# Recognition of a Transposase Surface by a Helical Minibinder

A protein surface that mixes greasy and charged groups poses a double problem. A partner must cover the nonpolar side chains without stripping water from a charge and leaving it unpaired. The largely helical transposase site studied here was of this kind, with aromatic rings and leucines lying among arginines and carboxylates.

Target sequence: MVPEGRKVSMLDLDRHLSQVLEQARDAPICVQRYGHPWVWLLSSDAWFEATRWAALDTREHPLMRLRDAVDPLLGTWPSPAMPPSDRGLRQWQRAALLVQLRALDDLQRLHDGLRFNVLYRDFVGIDEASAWSQAECRALLEAFQQPALQRCVDAALGVVPAVLVNAARCRRSRVHQCLSN

Starting sequence of the 69-residue minibinder: DSDEEHPIIIKKLATLLQKYKRGEISKEEFKEKFSFILKEVRKVYDYLSPKQRNQLESFLDYILYKIEK

Predicted starting complex, target first:
């Protein structure tokens, strides 16, 4: 979102370069060309904040490779494995796979993970504008108490190569060990 | 939650990872520099918010994959 009053023409930039650059320290400035946004001026800090996640090309991560392999094999799951949800079939299925793959059986860990973990959000397909509520996360964990959901998850993971599943399951213990010692 | 130390650590990880992905440093140099940053992470990890922890864990998860590949 562009702050109000932070648009400049190319002529303004040419005539007031230092002043415009000082203004960019406080908020992004849109340089307009022919009345349209053309180039943005950002402070170094603002640019880093906007791009810090670009280093994570999540598509190559084993979670995303598993997702791409399993998606075409997921069918409609029976009602006991699929409670009513606004999330739709695909996000629910992916979140269920994720719970099993990453042992997210604690409500707070699941909720925080789906809110803040970039790999988990990309795996489930949660876009920037949406978030899973705590109630939705609780519903998923309650569904895991029933064998129907566990069977669907196991069946889905059983139809892709085990080497891919193992690569996606992870490094949870490795990450924990890195943080502990 | 966006203290200078916390953004600096994530910035260091992101910068290091980009250098490695661009071929500017070797895998061995990447591992060495990652180890130094990890020492800093351990000092502050318990004081991070849930948001910061999960964002950091995303980077660690990804880096560990890259190292093992």
């Amino acid at each position: 979102m562009v702050p109000e009053g932070r648009k400049v023409s190319m002529l303004d930039l040419d005539r007031h370069l230092s002043q415009v650059l000082e203004q960019a320290r406080d908020a992004p400035i849109c340089v307009q060309r022919y009345g349209h946004p053309w180039v943005w001026l950002l402070s170094s800090d603002a640019w880093f904040e906007a791009t810090r996640w670009a280093a994570l090309d999540t598509r190559e991560h084993p979670l995303m490779r598993l997702r791409d392999a399993v998606d075409p094999l997921l069918g409609t799951w029976p009602s006991p494995a699929m409670p009513p949800s606004d999330r739709g079939l695909r996000q629910w299925q992916r979140a269920a796979l994720l719970v099993q793959l990453r042992a997210l059986d604690d409500l707070q860990r699941l909720h925080d993970g789906l809110r803040f973990n970039v790999l988990y959000r990309d795996f489930v397909g949660i876009d920037e504008a949406s978030a899973w509520s705590q109630a939705e996360c609780r519903a998923l964990l309650e569904a895991f108490q029933q064998p129907a959901l566990q069977r669907c998850v196991d069946a889905a993971l059983g139809v892709v190569p085990a080497v891919l599943v193992n690569a996606a399951r992870c490094r949870r213990s490795r990450v924990h060990q890195c943080l502990s010692n | 939650d966006s203290d200078e130390e916390h953004p600096i650590i994530i910035k260091k990880l992101a910068t290091l990872l980009q250098k490695y992905k661009r071929g500017e440093i070797s895998k061995e140099e990447f591992k060495e520099k990652f180890s130094f940053i990890l020492k800093e992470v351990r000092k502050v990890y318990d004081y991070l918010s849930p948001k910061q922890r999960n964002q950091l864990e995303s980077f660690l998860d990804y880096i560990l994959y890259k190292i093992e590949k």

All structures and effects described here came from computational prediction, not measurement, and real binding may differ. Each design was made from, and compared with, the best sequence found up to that point, called the parent sequence. Mutations always refer to the binder, and the transposase's residues are labelled as the target's.

## 1. D61->S

As a variant of the parent sequence, D61->S was predicted to be a far weaker binder. D61, in the third helix, had formed a salt bridge with target R102, hydrogen-bonded to target H61 and lain against target L119. With serine, no reliable complex emerged. A short, neutral hydroxyl is a poor substitute for a carboxylate, which suggested that the charge pairing helped anchor the binder.

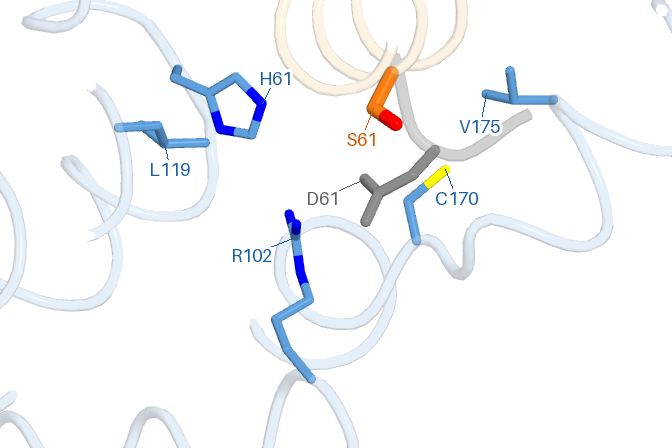
D61->S near target H61, R102 and L119, with the old side chain gray, the new one orange and target residues blue. In every panel, a dashed line is a polar contact in that particular model; the text counts only contacts that most of the models share.

## 2. Q55->Y

The computed verdict on Q55->Y was a probable loss in affinity. Glutamine in the third helix had rested on target W53, while tyrosine reached target R52 and F116 as well. The wider contact did not account for the loss, although a rigid ring may have fitted this partly charged patch awkwardly.

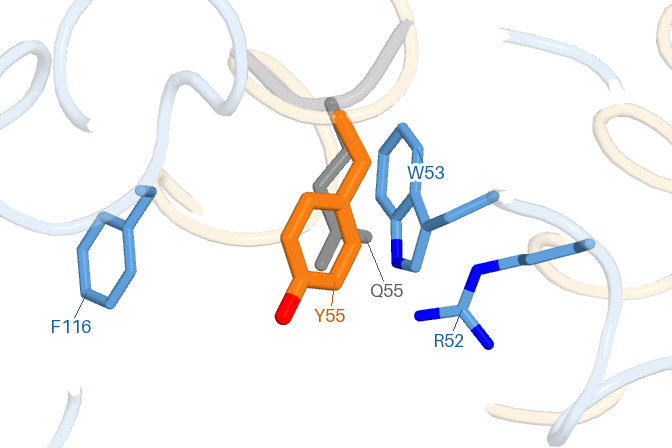
Q55->Y beside target R52, W53 and F116.

## 3. R42->N and F59->A

The variant with R42->N and F59->A was expected to lose much of its affinity. R42, in the second helix, had hydrogen-bonded to the backbone of target C178 and N181, while F59, in the third, had covered target W53 and L56. The mutant could not be placed dependably. Both polar reach and nonpolar bulk had gone, and this design could not separate their effects.

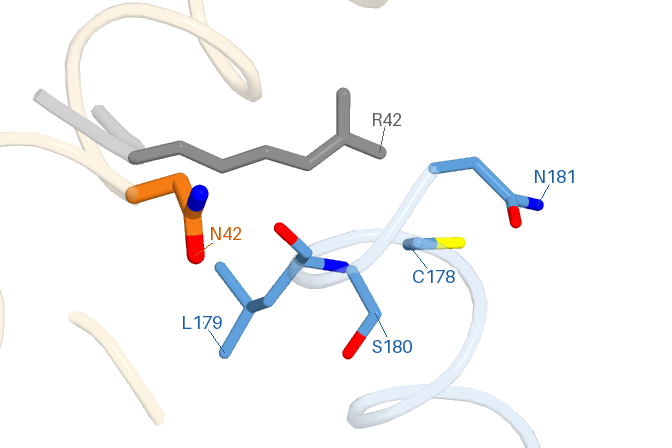
R42->N with target C178, L179, S180 and N181.

## 4. E57->A

E57->A was modelled as about as effective a binder as the parent sequence. The third-helix glutamate had only grazed target V175 and L179, and alanine merely brushed target N117. In this arrangement the carboxylate apparently contributed little, and the parent sequence was retained.

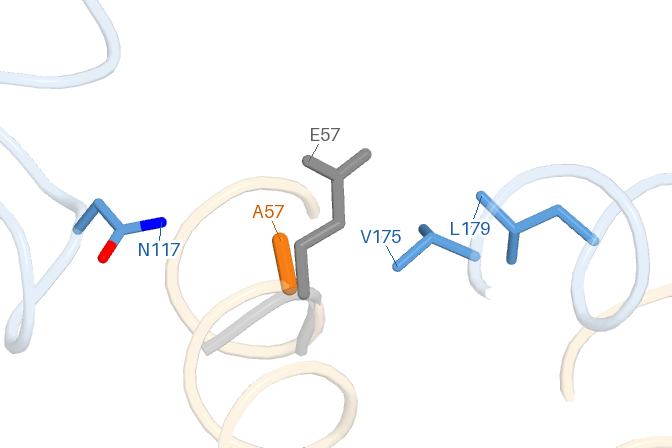
E57->A near target N117, V175 and L179.

## 5. S58->H

For S58->H, the prediction read as a large loss in affinity. Serine, in the third helix, had hydrogen-bonded to target N117 and the backbone of target V118. Histidine gave no trustworthy bound arrangement. Although it too can form hydrogen bonds, its ring probably needed more room than this close approach allowed.

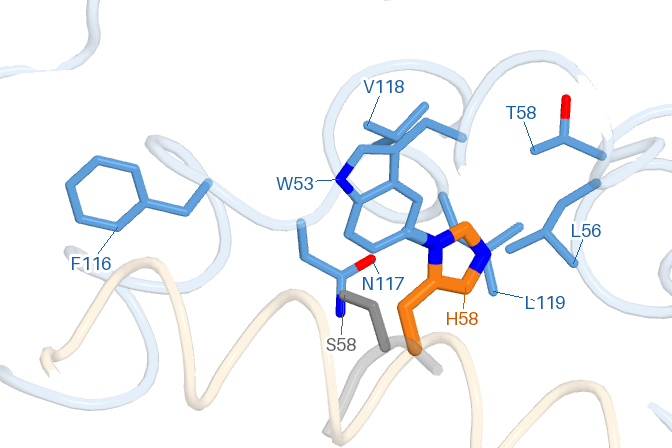
S58->H among target W53, L56, N117, V118 and L119.

## 6. R42->K and L64->W

The variant carrying R42->K and L64->W was expected to keep roughly the affinity of the parent sequence. Lysine still touched target L179 but lacked the arginine's backbone hydrogen bonds. Tryptophan, in the third helix, kept the leucine's contacts with target R174 and C178 but not V175, and binder L60 left target L179. Either these contacts mattered little or the larger ring compensated. Neither mutation was kept.

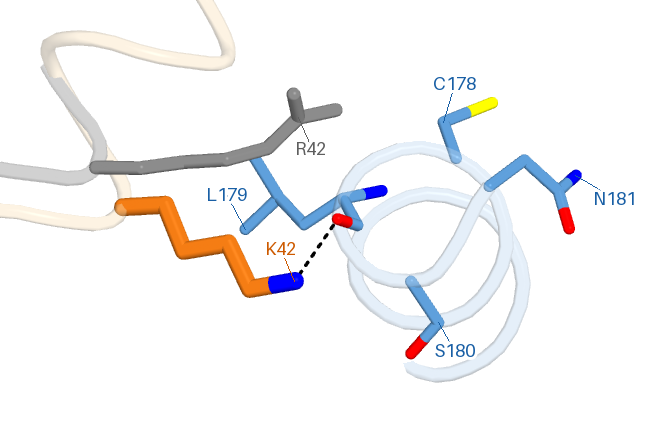
R42->K beside target C178, L179 and N181.

## 7. K21->F and K51->L

With K21->F and K51->L, the design was predicted to be a much weaker binder. K21, in the first helix, had donated a hydrogen bond to the backbone of target A55, and K51, in the third, had lain against target F116. No credible complex was obtained. Phenylalanine cannot supply that bond, and leucine lacks the charge and reach of lysine, so either mutation could have been responsible.

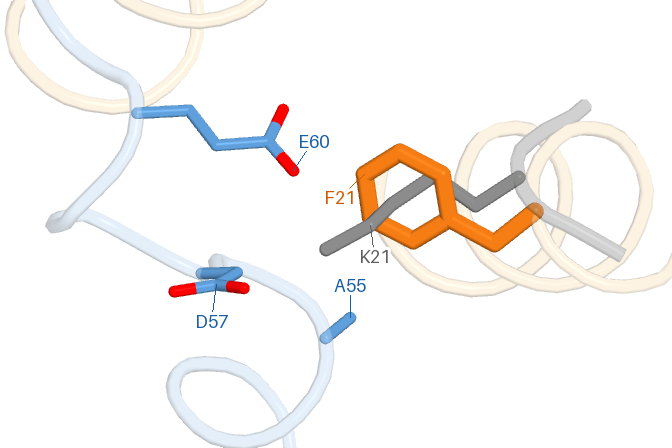
K21->F near target A55, D57 and E60.

## 8. Q55->E

The model's reading of Q55->E was a probable gain in affinity. Glutamate preserved the glutamine's contact with target W53 and added a salt bridge to target R52. Elsewhere, binder V41 met target L179, and binder K51 came near the like charge of target R52. Adding a complementary charge without altering shape plausibly explained the gain. This design became the parent sequence.

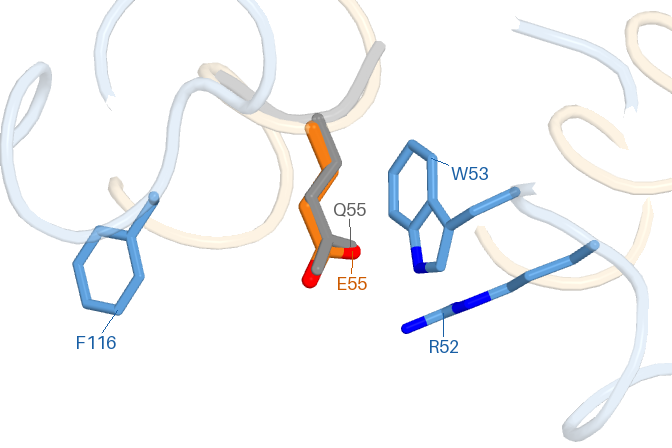
Q55->E with target R52, W53 and F116.

## 9. S58->L

The S58->L variant was expected to lose affinity heavily. Leucine exchanged the serine's hydrogen bonds for contact with target W53, L56 and L119. Meanwhile binder D61 parted from target L119, and binder Y62 from target D57. As with histidine, bulk seemed to be the difficulty, here apparently pushing neighbours away from their partners.

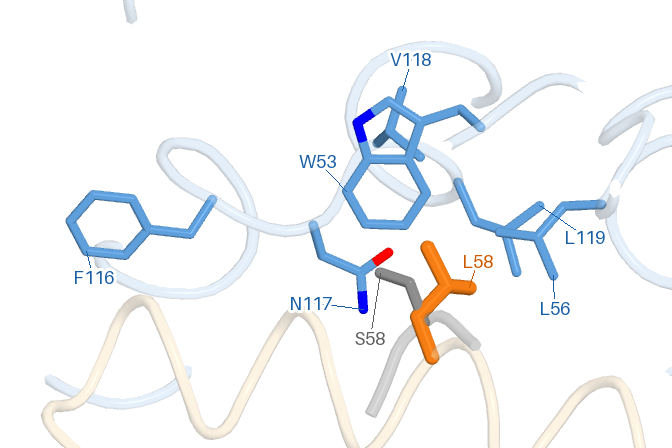
S58->L among target W53, L56, N117, V118 and L119.

## 10. Y45->M and P50->F

The combination of Y45->M and P50->F was computed to be a far weaker binder. Methionine, in the second helix, touched target L179 as tyrosine had, though binder V41 lost that contact. Phenylalanine, early in the third helix, extended the proline's contact with target D112 to Q108. Setting a greasy ring against polar groups, or removing a proline that shaped the helix start, may have been costly, but neither mutation was tested alone.

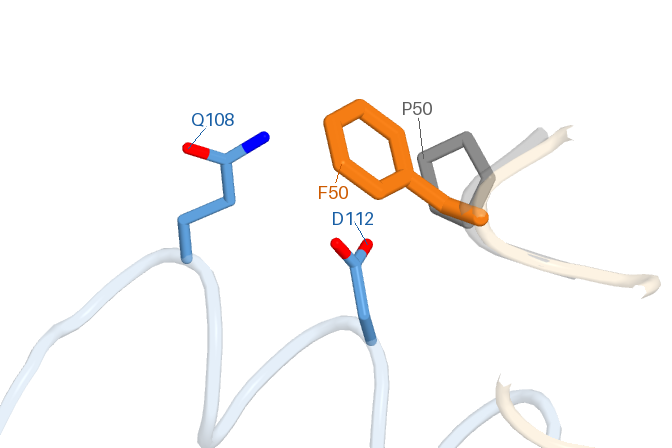
P50->F beside target Q108 and D112.

## 11. K21->R and F59->M

For K21->R with F59->M, the prediction was probably no real difference. Arginine kept the hydrogen bond to the backbone of target A55 and added one to target A54. Methionine covered target W53 and L56, as phenylalanine had. Each replacement preserved the essential chemistry, a donor in one case and nonpolar bulk in the other. The parent sequence stood.

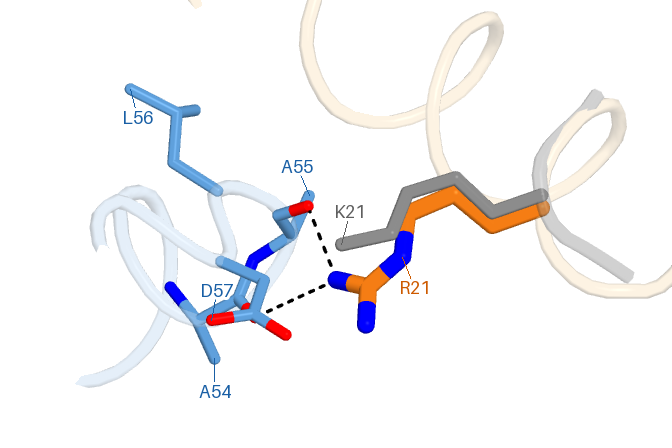
K21->R with target A54, A55, L56 and D57.

## 12. L60->I

The L60->I variant was expected to retain about the same affinity, and was not adopted. Both isomers, in the third helix, lay against target V175 and L179, so this nonpolar patch seemed indifferent to branching. A distant salt bridge appeared between binder K11 and target D45, without evident net benefit.

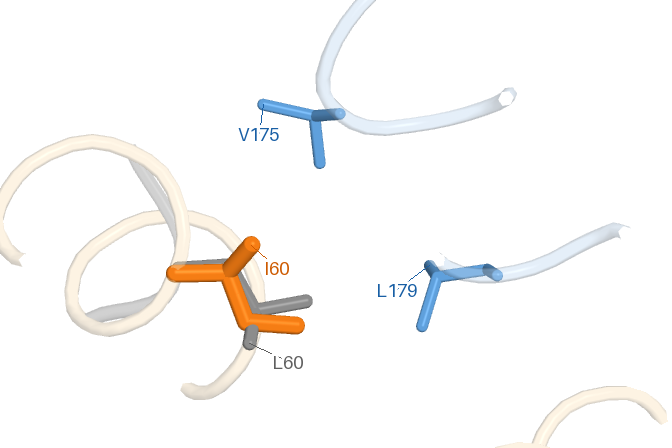
L60->I against target V175 and L179.

## 13. K51->S

As a variant of the parent sequence, K51->S was a much weaker binder in the prediction. Lysine had rested on target F116, close to the positive charge of target R52. Serine removed that potential repulsion, yet no convincing complex formed. The long lysine side chain probably gave more against the aromatic ring than its charge cost.

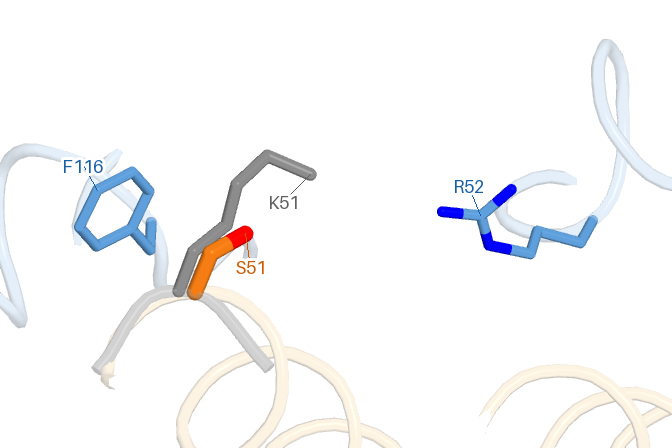
K51->S near target R52 and F116.

## 14. R42->N and Y65->W

The computed reading of R42->N with Y65->W was little change in affinity, and the parent sequence remained. Asparagine hydrogen-bonded to the backbone of target L179 in place of C178. Tryptophan, in the third helix, kept the tyrosine's contacts with target E60, H61 and P62 without its hydrogen bond to the E60 backbone. Tolerance of R42->N here pointed to F59->A as the likelier cause of the loss in design 3, though the backgrounds differed.

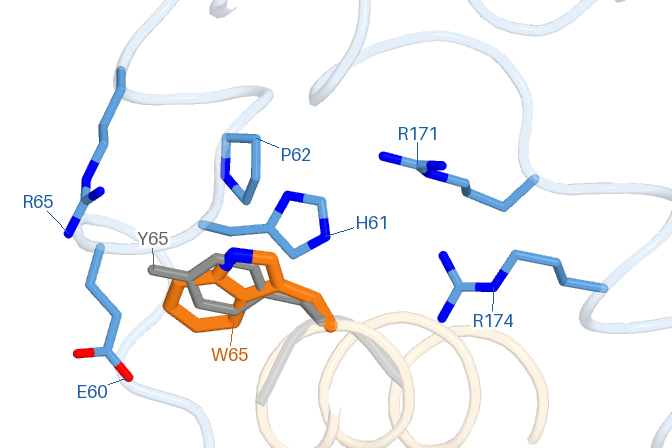
Y65->W beside target E60, H61 and P62.

## 15. K51->L and Y65->H

The variant with K51->L and Y65->H was expected to suffer a large loss of affinity. Leucine still touched target F116. Histidine kept target P62 and hydrogen-bonded to target R171, but gave up target E60 and H61. The smaller ring may have covered too little, yet every design lacking K51 had fared badly, so the loss could not be assigned to histidine.

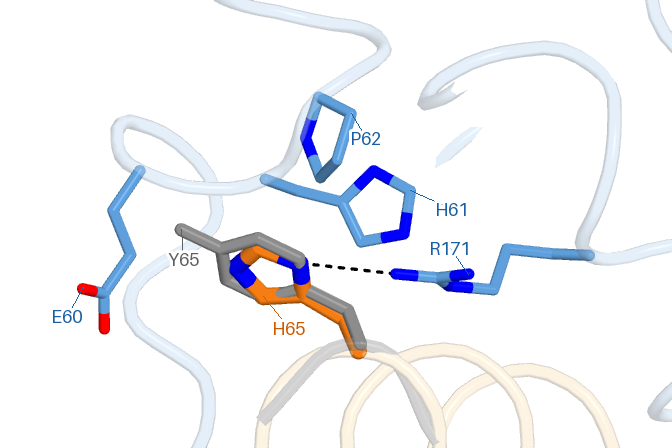
Y65->H near target E60, H61, P62 and R171.

## 16. Y45->V

Y45->V was predicted to give an equally effective binder, or nearly so, and was not carried forward. Valine touched target L179 as tyrosine had, while binder V41 and R42 lost that contact and binder E57 gained it. A modest nonpolar group apparently sufficed, which cast more suspicion on P50->F in design 10.

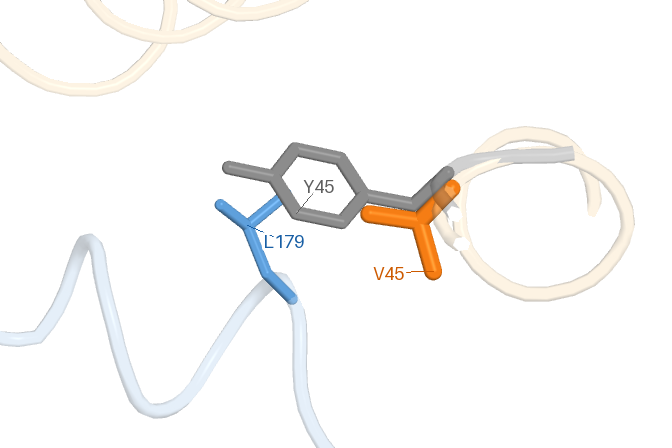
Y45->V against target L179.

## 17. E55->S

The prediction for E55->S was a steep fall in affinity. Serine lost the salt bridge to target R52 and the contact with target W53, and only skimmed target R52 and F116. Farther along the helix, binder L60 and Y65 also shed contacts. Since serine replaced neither the length nor the charge of glutamate, both may have mattered.

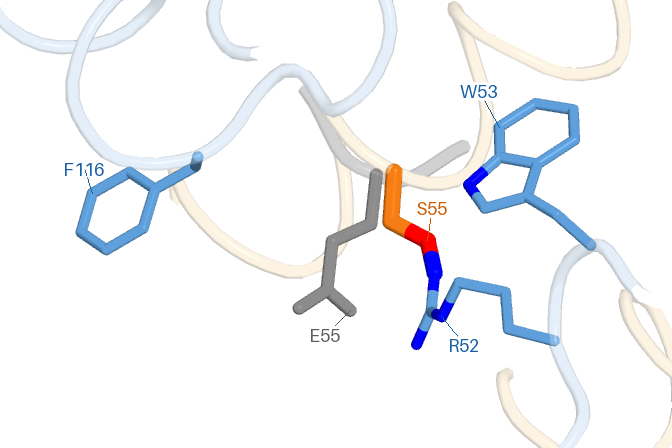
E55->S with target R52, W53 and F116.

## 18. S58->A and Y65->F

The variant with S58->A and Y65->F was expected to gain affinity, and both mutations were kept. Alanine gave up the serine's hydrogen bonds and settled against target L119. Phenylalanine lost the tyrosine's hydrogen bond but stayed on target E60, H61 and P62. Binder F34 also reached target C178, while binder N54 left target N117. Each mutation removed a hydroxyl, possibly lowering the cost of shedding water, but their separate contributions were unknown.

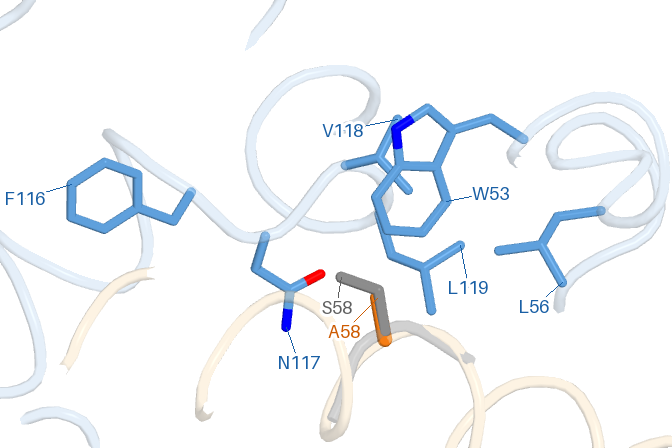
S58->A among target W53, N117, V118 and L119.

## What the target asked of a binder

The best design carried Q55->E, S58->A and Y65->F, and was predicted to bind far better than the starting sequence, through a confidently modelled interface.

Final sequence: DSDEEHPIIIKKLATLLQKYKRGEISKEEFKEKFSFILKEVRKVYDYLSPKQRNELEAFLDYILFKIEK

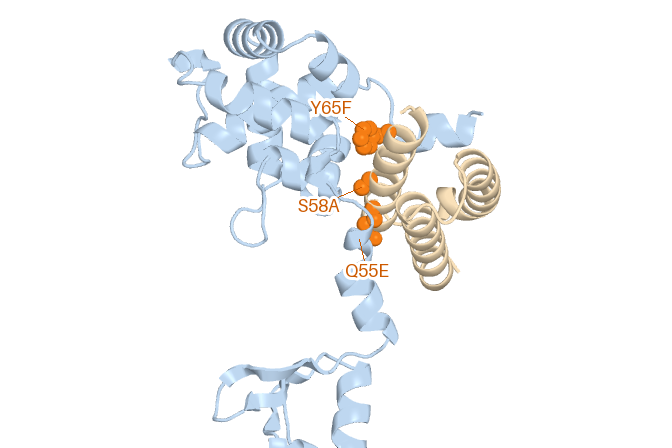
The final complex, with the target pale blue, the binder pale orange and the side chains that differ from the start as orange spheres.

The predictions placed most of the recognition on the binder's third helix. They favored carboxylates at positions 55 and 61, facing target R52 and R102, and lysine at 51 against target F116. Position 58 suited a small residue, position 59 a large nonpolar one over target W53 and L56, and position 65 a broad aromatic ring beside target P62. Binder Y62 and K66, never varied, engaged target E60.

Positions 42, 45, 60 and 64, facing the target's stretch from R174 to L179, accepted substitutions without predicted gain. Position 21 accepted either lysine or arginine as a backbone hydrogen-bond donor. Position 57 had tolerated alanine early on, although in the final model E57 bonded to the backbone of target R174 and V175.

The predictions disfavored bulk at 58, tyrosine at 55, and shortening to serine at 51, 55 or 61. Less certainly, they argued against alanine at 59 and phenylalanine at 50. Overall, they favored matched charge and side chains sized to the available space over simply adding contact.